User: The target is an HTH marR-type domain-containing protein, and the sequence shown may be only one domain of it. The binder is a 91-residue minibinder.
Target: MRTQREDLLQAVYESGRELSTAAVMFHTKLSELRGLSATEGKAIDILMRFGPLTAGEFGERSGLAPASVTGLMQRLEAKGVARRVRHEEDRRKVLIELVGDQASAAAPYFLHFMGGLAALLEGYSDEQLRTIADFSSKAAAVQQDAAGRLGSRAE
Starting binder: MKLTLEKLMELYDRATKMDEKEVQEAVTEFAKEQGISPRSTFVLRQVMPMIVEAYKAIRARGGTKYMLRVARRLAKGWLKEFKKYVEENDN

A model of the two together, with the target as the first chain:
């Protein structure tokens, strides 16, 4: 015969698993909105660190062949991640730079989720919110400690 | 009352110079002054620290003027979407 406490502990465990699964699925879907290959991700990193750049300068820093650079820049532009701008000192030169506001494609979906969470939390008392926050932070610490043991080279 | 992207960007620019607690207080005060609903205020309390910390991380690592401009453009895009969210949800 199961006790009420045993039922509650099982419910906490099961709901925690459901939340973790939902969080992974949501972040996966948000990443899919970007539609970026690994090569495109590297290009964003280079442009963030060293941009704005000409295609030639990008080729030098990336090690990519000129034809590969051209195709990559066209894909980033088509996806709204990068844009061409004129060089301030030599208007004949075309530079490639990141488009910051296009990186906000996930924003409407994140805002909708946060609004839903806000509505959910309205249904809890202050004491209940304190307990939820306490459990959530401590549970995160437990999981981070466990994850750290997996990544440890203390073998 | 009418929330503007300019006012949101002014808050962001101030918040990049604040610690986490100060940011939360500034968002709450701003939201009250602008008449933003409690639900939309909660949403801004999640968005503002995120975009501010992204800017701060770049600055802390010795980010160039270009890198900081990109971070600010990202923030502007998020705050433009937040303004739209308020317009759709607070009426």
């Amino acid at each position: 015969m199961r006790t009420q406490r045993e039922d509650l502990l099982q419910a906490v465990y099961e709901s925690g698993r459901e939340l973790s699964t939902a969080a992974v699925m949501f972040h996966t879907k948000l990443s899919e909105l970007r539609g970026l290959s690994a090569t495109e991700g590297k290009a964003i990193d280079i442009l963030m660190r060293f941009g704005p750049l000409t295609a030639g300068e990008f080729g030098e820093r990336s090690g990519l062949a000129p034809a590969s650079v051209t195709g990559l820049m066209q894909r980033l532009e088509a996806k709204g991640v990068a844009r061409r701008v004129r060089h301030e000192e030599d208007r004949r030169k075309v530079l490639i730079e990141l488009v910051g506001d296009q990186a906000s494609a996930a924003a409407p979906y994140f805002l909708h989720f946060m609004g839903g969470l806000a509505a959910l939390l309205e249904g809890y008392s202050d004491e209940q919110l304190r307990t939820i926050a306490d459990f959530s932070s401590k549970a995160a610490a437990v999981q981070q400690d466990a994850a750290g043991r997996l990544g440890s080279r203390a073998e | 009352m009418k929330l503007t992207l300019e006012k949101l960007m002014e808050l962001y620019d101030r918040a990049t110079k604040m610690d986490e607690k100060e940011v939360q207080e500034a968002v709450t005060e701003f939201a009250k002054e602008q008449g933003i609903s409690p639900r939309s205020t909660f949403v801004l309390r999640q968005v503002m620290p995120m975009i501010v910390e992204a800017y701060k991380a770049i600055r802390a690592r010795g980010g160039t003027k270009y890198m900081l401009r990109v971070a600010r453009r990202l923030a502007k895009g998020w705050l433009k979407e937040f303004k739209k969210y308020v317009e759709e949800n607070d009426n």
How does the starting design sit on the target, and how far can the answers here be trusted?

Model: It lies with two of its helices, 3 and 4, against the target. From helix 3, binder R39 forms a salt bridge with target E122, F42 and V43 rest on A118, L111 and M114, and I58 leans on M48. From helix 4, binder Y66 and V70 cover M48 and its neighbours, R73 pairs with E97, and W78 fills a spot lined by S104, A107 and F110. So the surface is greasy in the middle, with charged residues and exposed backbone around it. As for trust, every structure and every verdict here comes from computation, with binding judged from a modelled interface; nothing has been measured. The starting design is the first reference, and a replacement joins the reference only if it is predicted to bind better.

User: First round: I58->R, in helix 3 of the binder. If this variant were made, would it lose grip on the target?

Model: No, its predicted grip would tighten, and by a wide margin, so R58 enters the reference. I58 only rests on target M48. R58 reaches the backbone of L47, M48, R49 and G51 with side-chain hydrogen bonds. The likely reason is that arginine can satisfy polar backbone that isoleucine cannot. The whole pose also shifts: binder W78 gains a hydrogen bond to the backbone of A103, while Y66 gives up its bond to the backbone of L98.

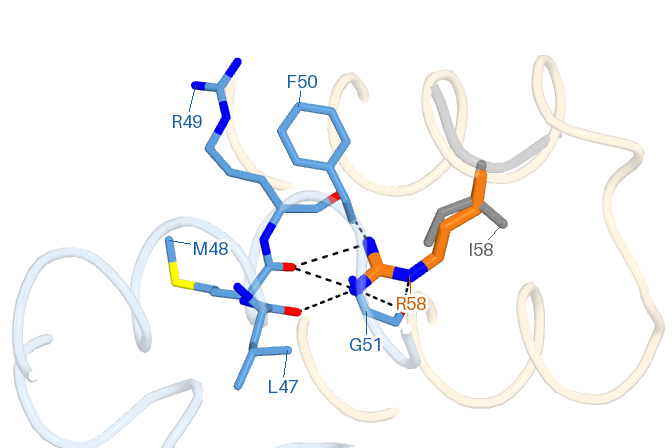
I58->R on the binder, with target residues L47, M48, R49, F50 and G51; the old side chain is gray, the new one orange and the target's residues blue. Each close-up shows one of several predicted models, with close polar atoms joined by dashes; the text follows the consensus of the predictions, so the two can differ.

User: Next, M67->V, in helix 4. Is it predicted to strengthen or weaken binding?

Model: Neither; predicted binding stays about the same, and the reference keeps M67. The methionine makes only marginal contact with target P52, and the smaller valine sits against that same proline. One greasy side chain stands in for another at the edge of the interface, which probably explains why so little changes.

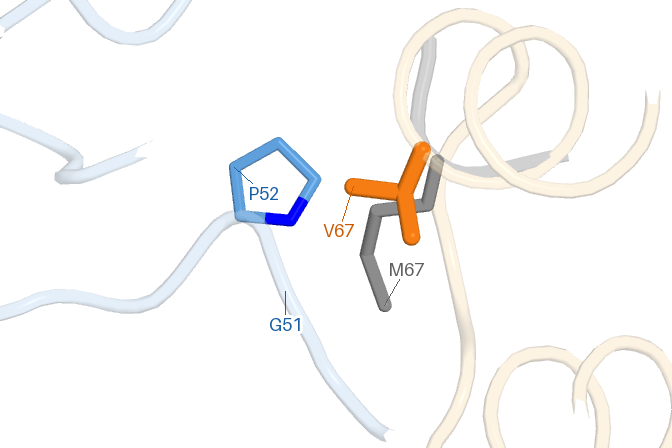
M67->V on the binder, with target residues G51 and P52.

User: Now R58->V, back in helix 3. Is that an upgrade over the reference?

Model: No, it is a predicted downgrade, a plain one, and R58 stays. The arginine's hydrogen bonds to the backbone of target L47, M48, R49 and G51 all vanish, and V58 merely grazes G51. Binder L74 also loses its contact with M48. Valine has no polar group to offer that backbone, which is the probable cause.

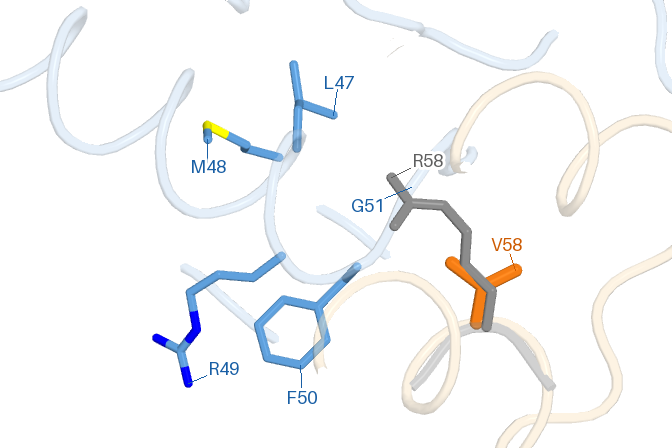
R58->V on the binder, with target residues L47, M48, R49, F50 and G51.

User: R39->L, near the start of helix 3. Does it favour binding or disfavour it?

Model: It is predicted to disfavour it, strongly, so the reference keeps R39. The arginine lies along target A118 and A119 and forms a salt bridge with E122. L39 keeps only the A118 contact. Losing a positive charge that faces an acidic residue is the likeliest reason. Binder F42, V43 and L74 each drop a target contact as well, so the damage is not confined to one position.

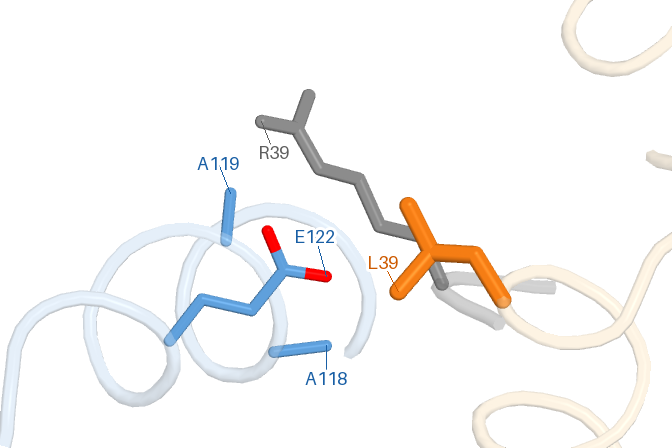
R39->L on the binder, with target residues A118, A119 and E122.

User: Q46->Y, also in helix 3. If this variant were made, would it lose grip?

Model: Yes, its predicted grip would loosen by a wide margin, and Q46 remains. In the reference, Q46 sits against target M114. With Y46 the model cannot settle on a trustworthy placement for the binder, so there are no new contacts to interpret. Tyrosine is much bulkier than glutamine and may not fit here, but that is only a guess.

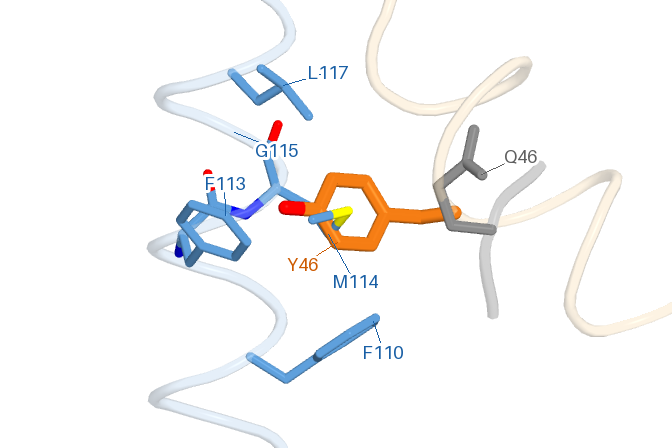
Q46->Y on the binder, with target residues F110, F113, M114, G115 and L117.

User: W78->E, in helix 4. Is it predicted to strengthen or weaken binding?

Model: To weaken it, and heavily; the reference keeps W78. The tryptophan covers target S104, A107 and F110 and hydrogen-bonds to the backbone of A103. For E78 the model again finds no dependable pose. A small, charged side chain is a poor substitute for a large aromatic one beside A107 and F110, which plausibly accounts for the loss.

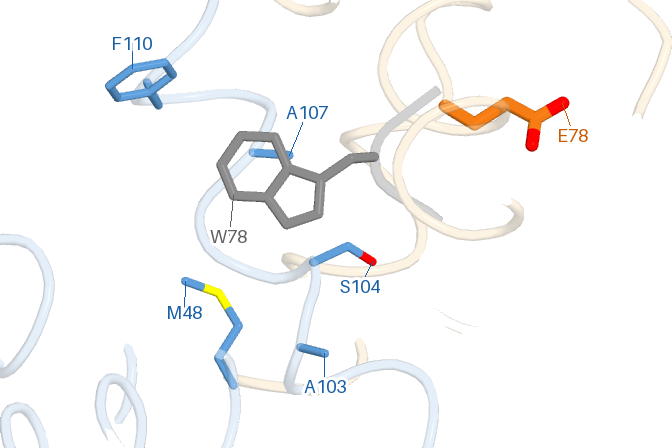
W78->E on the binder, with target residues M48, A103, S104, A107 and F110.

User: R61->Y, toward the end of helix 3. Is it an upgrade over the reference?

Model: No, it's a large downgrade by prediction, so R61 stays on the binder. This is instructive, because Y61 gains plenty: it touches target P52, H87 and L95 and hydrogen-bonds to E57 and to the backbone of P52. What goes is the arginine's salt bridge with E57 and its hydrogen bond to the backbone of F50. Elsewhere, binder R39, F42 and L74 lose contacts with E122, L121 and A103. The missing positive charge probably matters, and the new contacts do not make up for the losses.

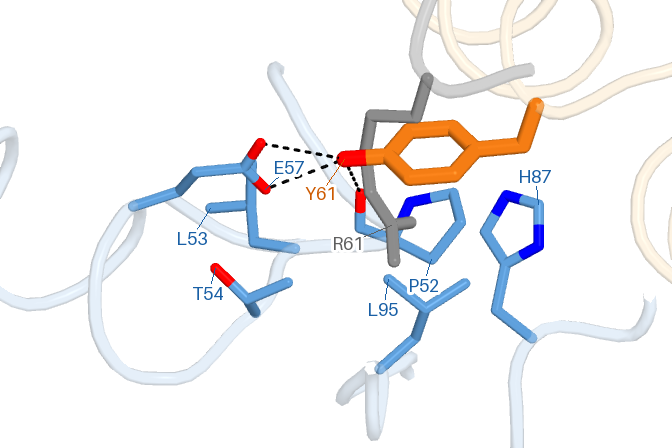
R61->Y on the binder, with target residues P52, L53, T54, E57, H87 and L95.

User: G77->H, in helix 4, right beside W78. Does it favour binding or disfavour it?

Model: The prediction is that it disfavours binding, plainly, and G77 is kept. The glycine hardly meets target S104, whereas H77 rests on S104 and hydrogen-bonds to its backbone. Yet neighbouring W78 loses its own contact with S104 and its bond to the backbone of A103, and L74 comes away from A103. The added bulk seems to win a contact at the expense of better ones next door.

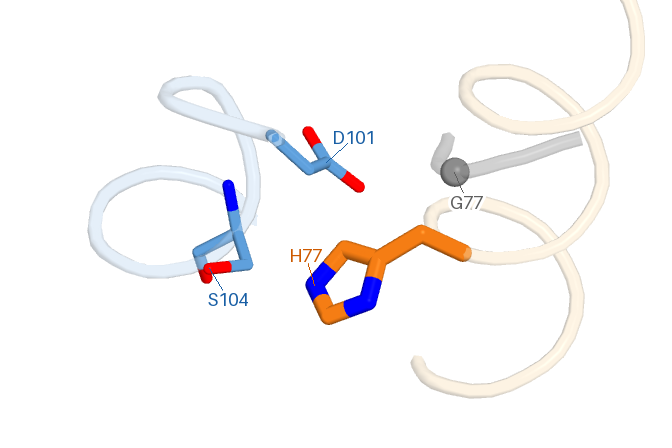
G77->H on the binder, with target residues D101 and S104.

User: Y66->E, at the start of helix 4. If this variant were made, would it lose grip?

Model: No, its predicted grip stays about the same, though the reference still carries Y66. The tyrosine touches target P52 and E88 and hydrogen-bonds to E97. E66 gives those up for a salt bridge with R83. Meanwhile binder R58 forms a salt bridge with E97, and V70 moves against E97 too. Opposite charges pairing up may offset the lost aromatic contact, leaving the balance roughly even.

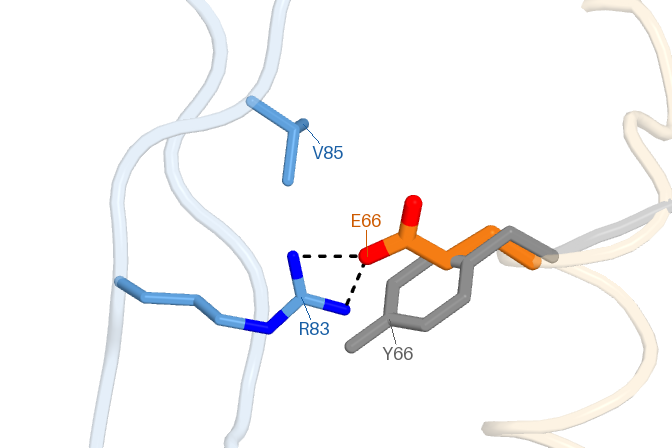
Y66->E on the binder, with target residues R83 and V85.

User: V47->Q, in the middle of helix 3. Is it predicted to strengthen or weaken binding?

Model: It is predicted to weaken it, by a large margin, so V47 stays. The valine lightly brushes target F110 and L111; Q47 brushes M114 instead. Polar glutamine is likely a poor match for such greasy surroundings. Contacts also fall away at binder R39, F42 and W78, although A54 gains one with R49. The direct change is small for so large a drop, so the contacts explain it only in part.

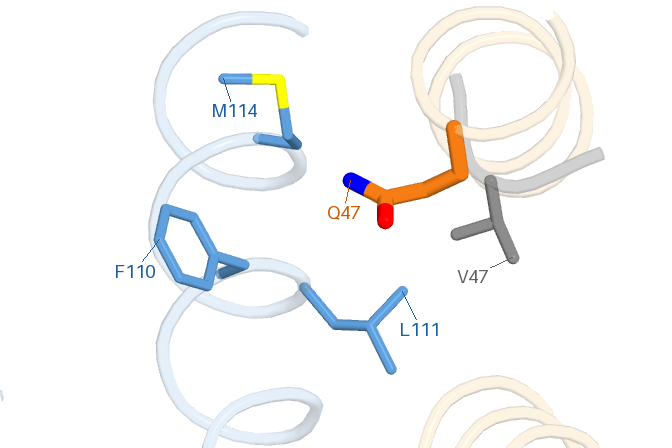
V47->Q on the binder, with target residues F110, L111 and M114.

User: R61->M, the same position as the earlier tyrosine. Is it an upgrade over the reference?

Model: No, a plain downgrade is predicted, and R61 is retained. M61 rests on target P52 but loses the hydrogen bond to the backbone of F50 and the salt bridge with E57. Y61 also lost both, which fits the idea that arginine's charge and polarity are useful here. Binder R39 and F42 again shed contacts, with A118, E122 and L121, while V47, T64 and Y66 pick some up.

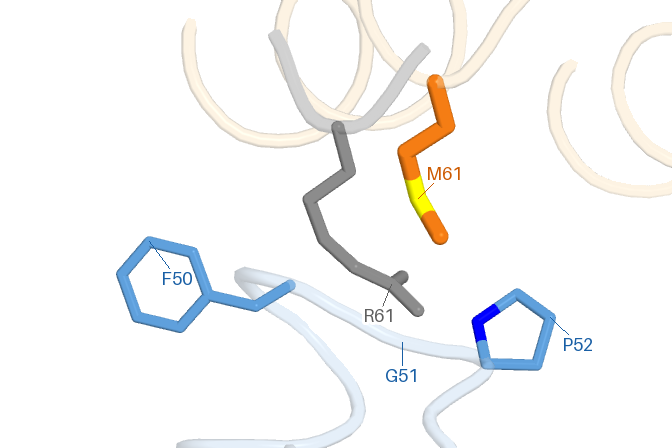
R61->M on the binder, with target residues F50, G51 and P52.

User: L74->Y, in the middle of helix 4. Does it favour binding or disfavour it?

Model: It's predicted to favour it, clearly, and Y74 joins R58 in the reference. L74 rests on target M48 and A103. Y74 keeps both, adds contact with L98, and hydrogen-bonds to the backbone of L98. Tyrosine probably suits the spot because its ring can cover greasy neighbours while its hydroxyl meets polar backbone.

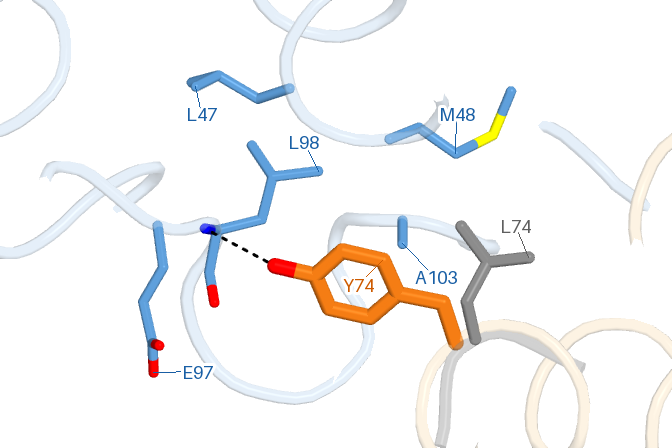
L74->Y on the binder, with target residues L47, M48, E97, L98 and A103.

User: With Y74 in place, take E81->A, further along helix 4. If this variant were made, would it lose grip?

Model: Yes, its grip is expected to loosen, plainly, so E81 stays. The glutamate lies against target A107 and P108, and the shorter A81 reaches only P108. Binder V43 leaves L111 and R58 loses its bond to the backbone of L47, though W78 gains contact with L111. Less side chain to cover the surface is the simplest explanation.

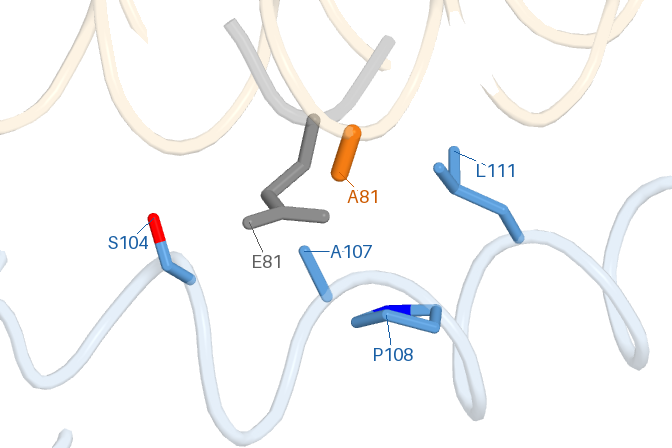
E81->A on the binder, with target residues S104, A107, P108 and L111.

User: K17->E, in helix 1. Is it predicted to strengthen or weaken binding?

Model: To weaken it, plainly; the reference keeps K17. Neither side chain has a steady contact with the target. Even so, binder R39, F42 and V43 lose contacts with A118, L121 and L111, while V47, M50 and Y66 gain others. The replacement reverses a charge, but the contacts don't show how that would reach the interface.

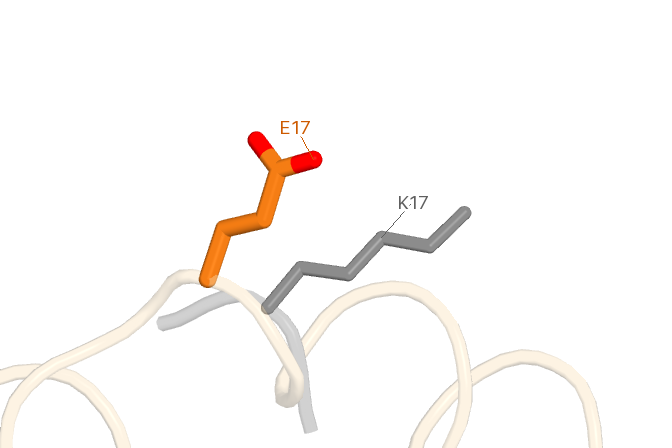
K17->E on the binder, at a position with no target residue close enough to draw.

User: V27->T, in helix 2. Is it an upgrade over the reference?

Model: No, it's a sideways move by prediction, and V27 is kept. Neither valine nor threonine here has a steady contact with the target. The two are similar in size and the position is away from the interface, so a flat result is unsurprising.

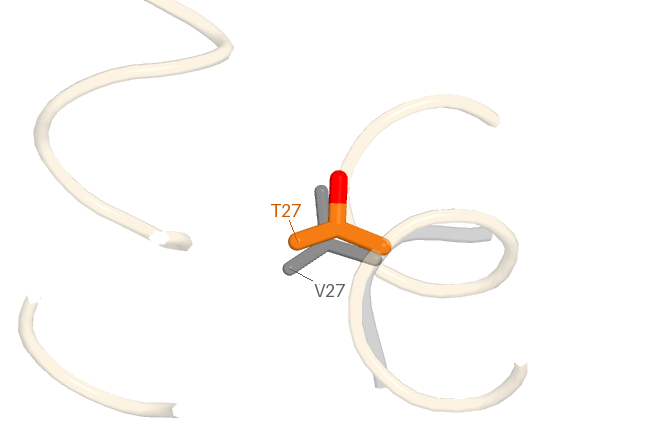
V27->T on the binder, at a position with no target residue close enough to draw.

User: R58->L, now with Y74 present. Does it favour binding or disfavour it?

Model: By prediction it disfavours it, strongly, and R58 stays. The arginine hydrogen-bonds to the backbone of target L47, M48, R49 and G51 and lies against F50. L58 holds no steady contact at all. Like isoleucine and valine, leucine cannot make those hydrogen bonds, the likely common thread. Binder R39, F42 and V43 also lose contacts with A118, L121 and L111.

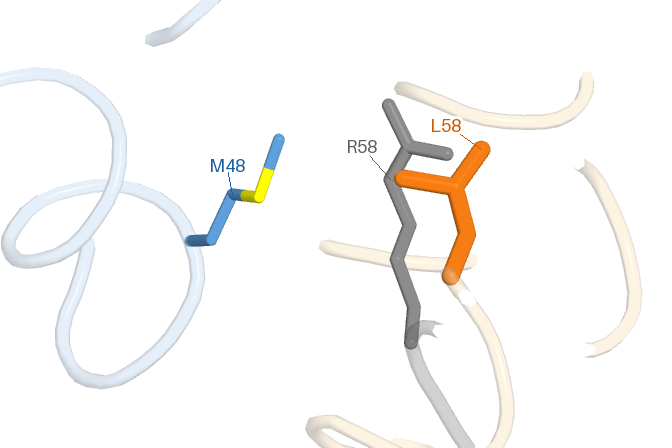
R58->L on the binder, with target residue M48.

User: K65->R, at the start of helix 4. If this variant were made, would it lose grip?

Model: Yes, the prediction is a much looser grip, so K65 remains. Both side chains only skim target E88, and both are positively charged, so charge doesn't explain the drop. The pose shifts: R58 loses its bond to the backbone of L47, Y66 leaves P52 and W78 leaves M48. Why so mild a replacement would do this, the contacts don't say.

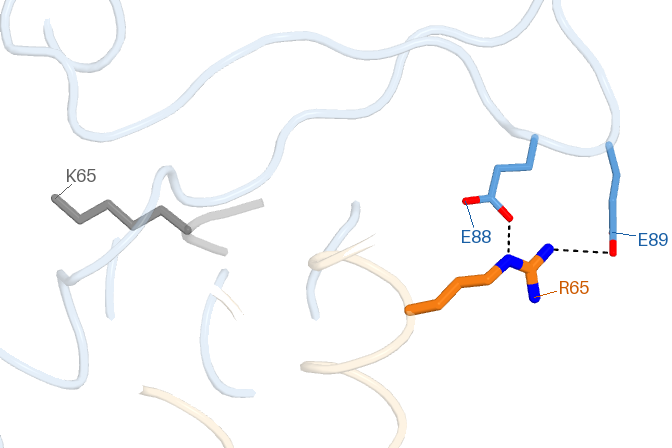
K65->R on the binder, with target residues E88 and E89.

User: Which design comes out best overall?

Model: The one carrying I58->R and L74->Y together, predicted to bind far better than the starting design.
Final binder: MKLTLEKLMELYDRATKMDEKEVQEAVTEFAKEQGISPRSTFVLRQVMPMIVEAYKARRARGGTKYMLRVARRYAKGWLKEFKKYVEENDN

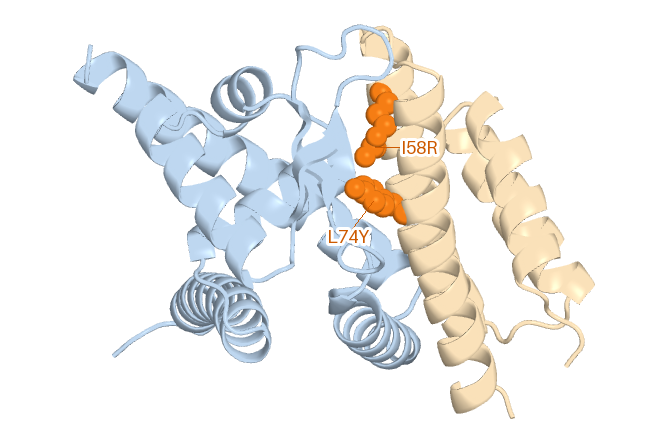
The whole final complex, with the target in pale blue, the binder in pale orange and the side chains that differ from the start, R58 and Y74, as orange spheres.

User: So what does this target want from a binder?

Model: The predictions favor two helices that combine greasy cover with side chains able to reach exposed backbone. At binder position 58, next to target L47 to G51, they want arginine: isoleucine, valine and leucine all fare worse. At 74, tyrosine does better than leucine, covering M48, L98 and A103 while bonding to backbone. W78 should stay large and aromatic against A107 and F110, since glutamate there does badly.

Positive charge is favored at 39, facing E122, and at 61, where both tyrosine and methionine lose out despite new contacts. E81 is better left long enough to cover A107 and P108. Avoid a polar side chain at 47, near F110 and L111, tyrosine at 46, and added bulk at 77 that may disturb W78. Positions 66 and 67 look more forgiving, at least for the single replacement tried at each. K65 and K17 are best left alone, though the reason is unclear. The broader caution is that a new contact is no gain if it costs better ones nearby.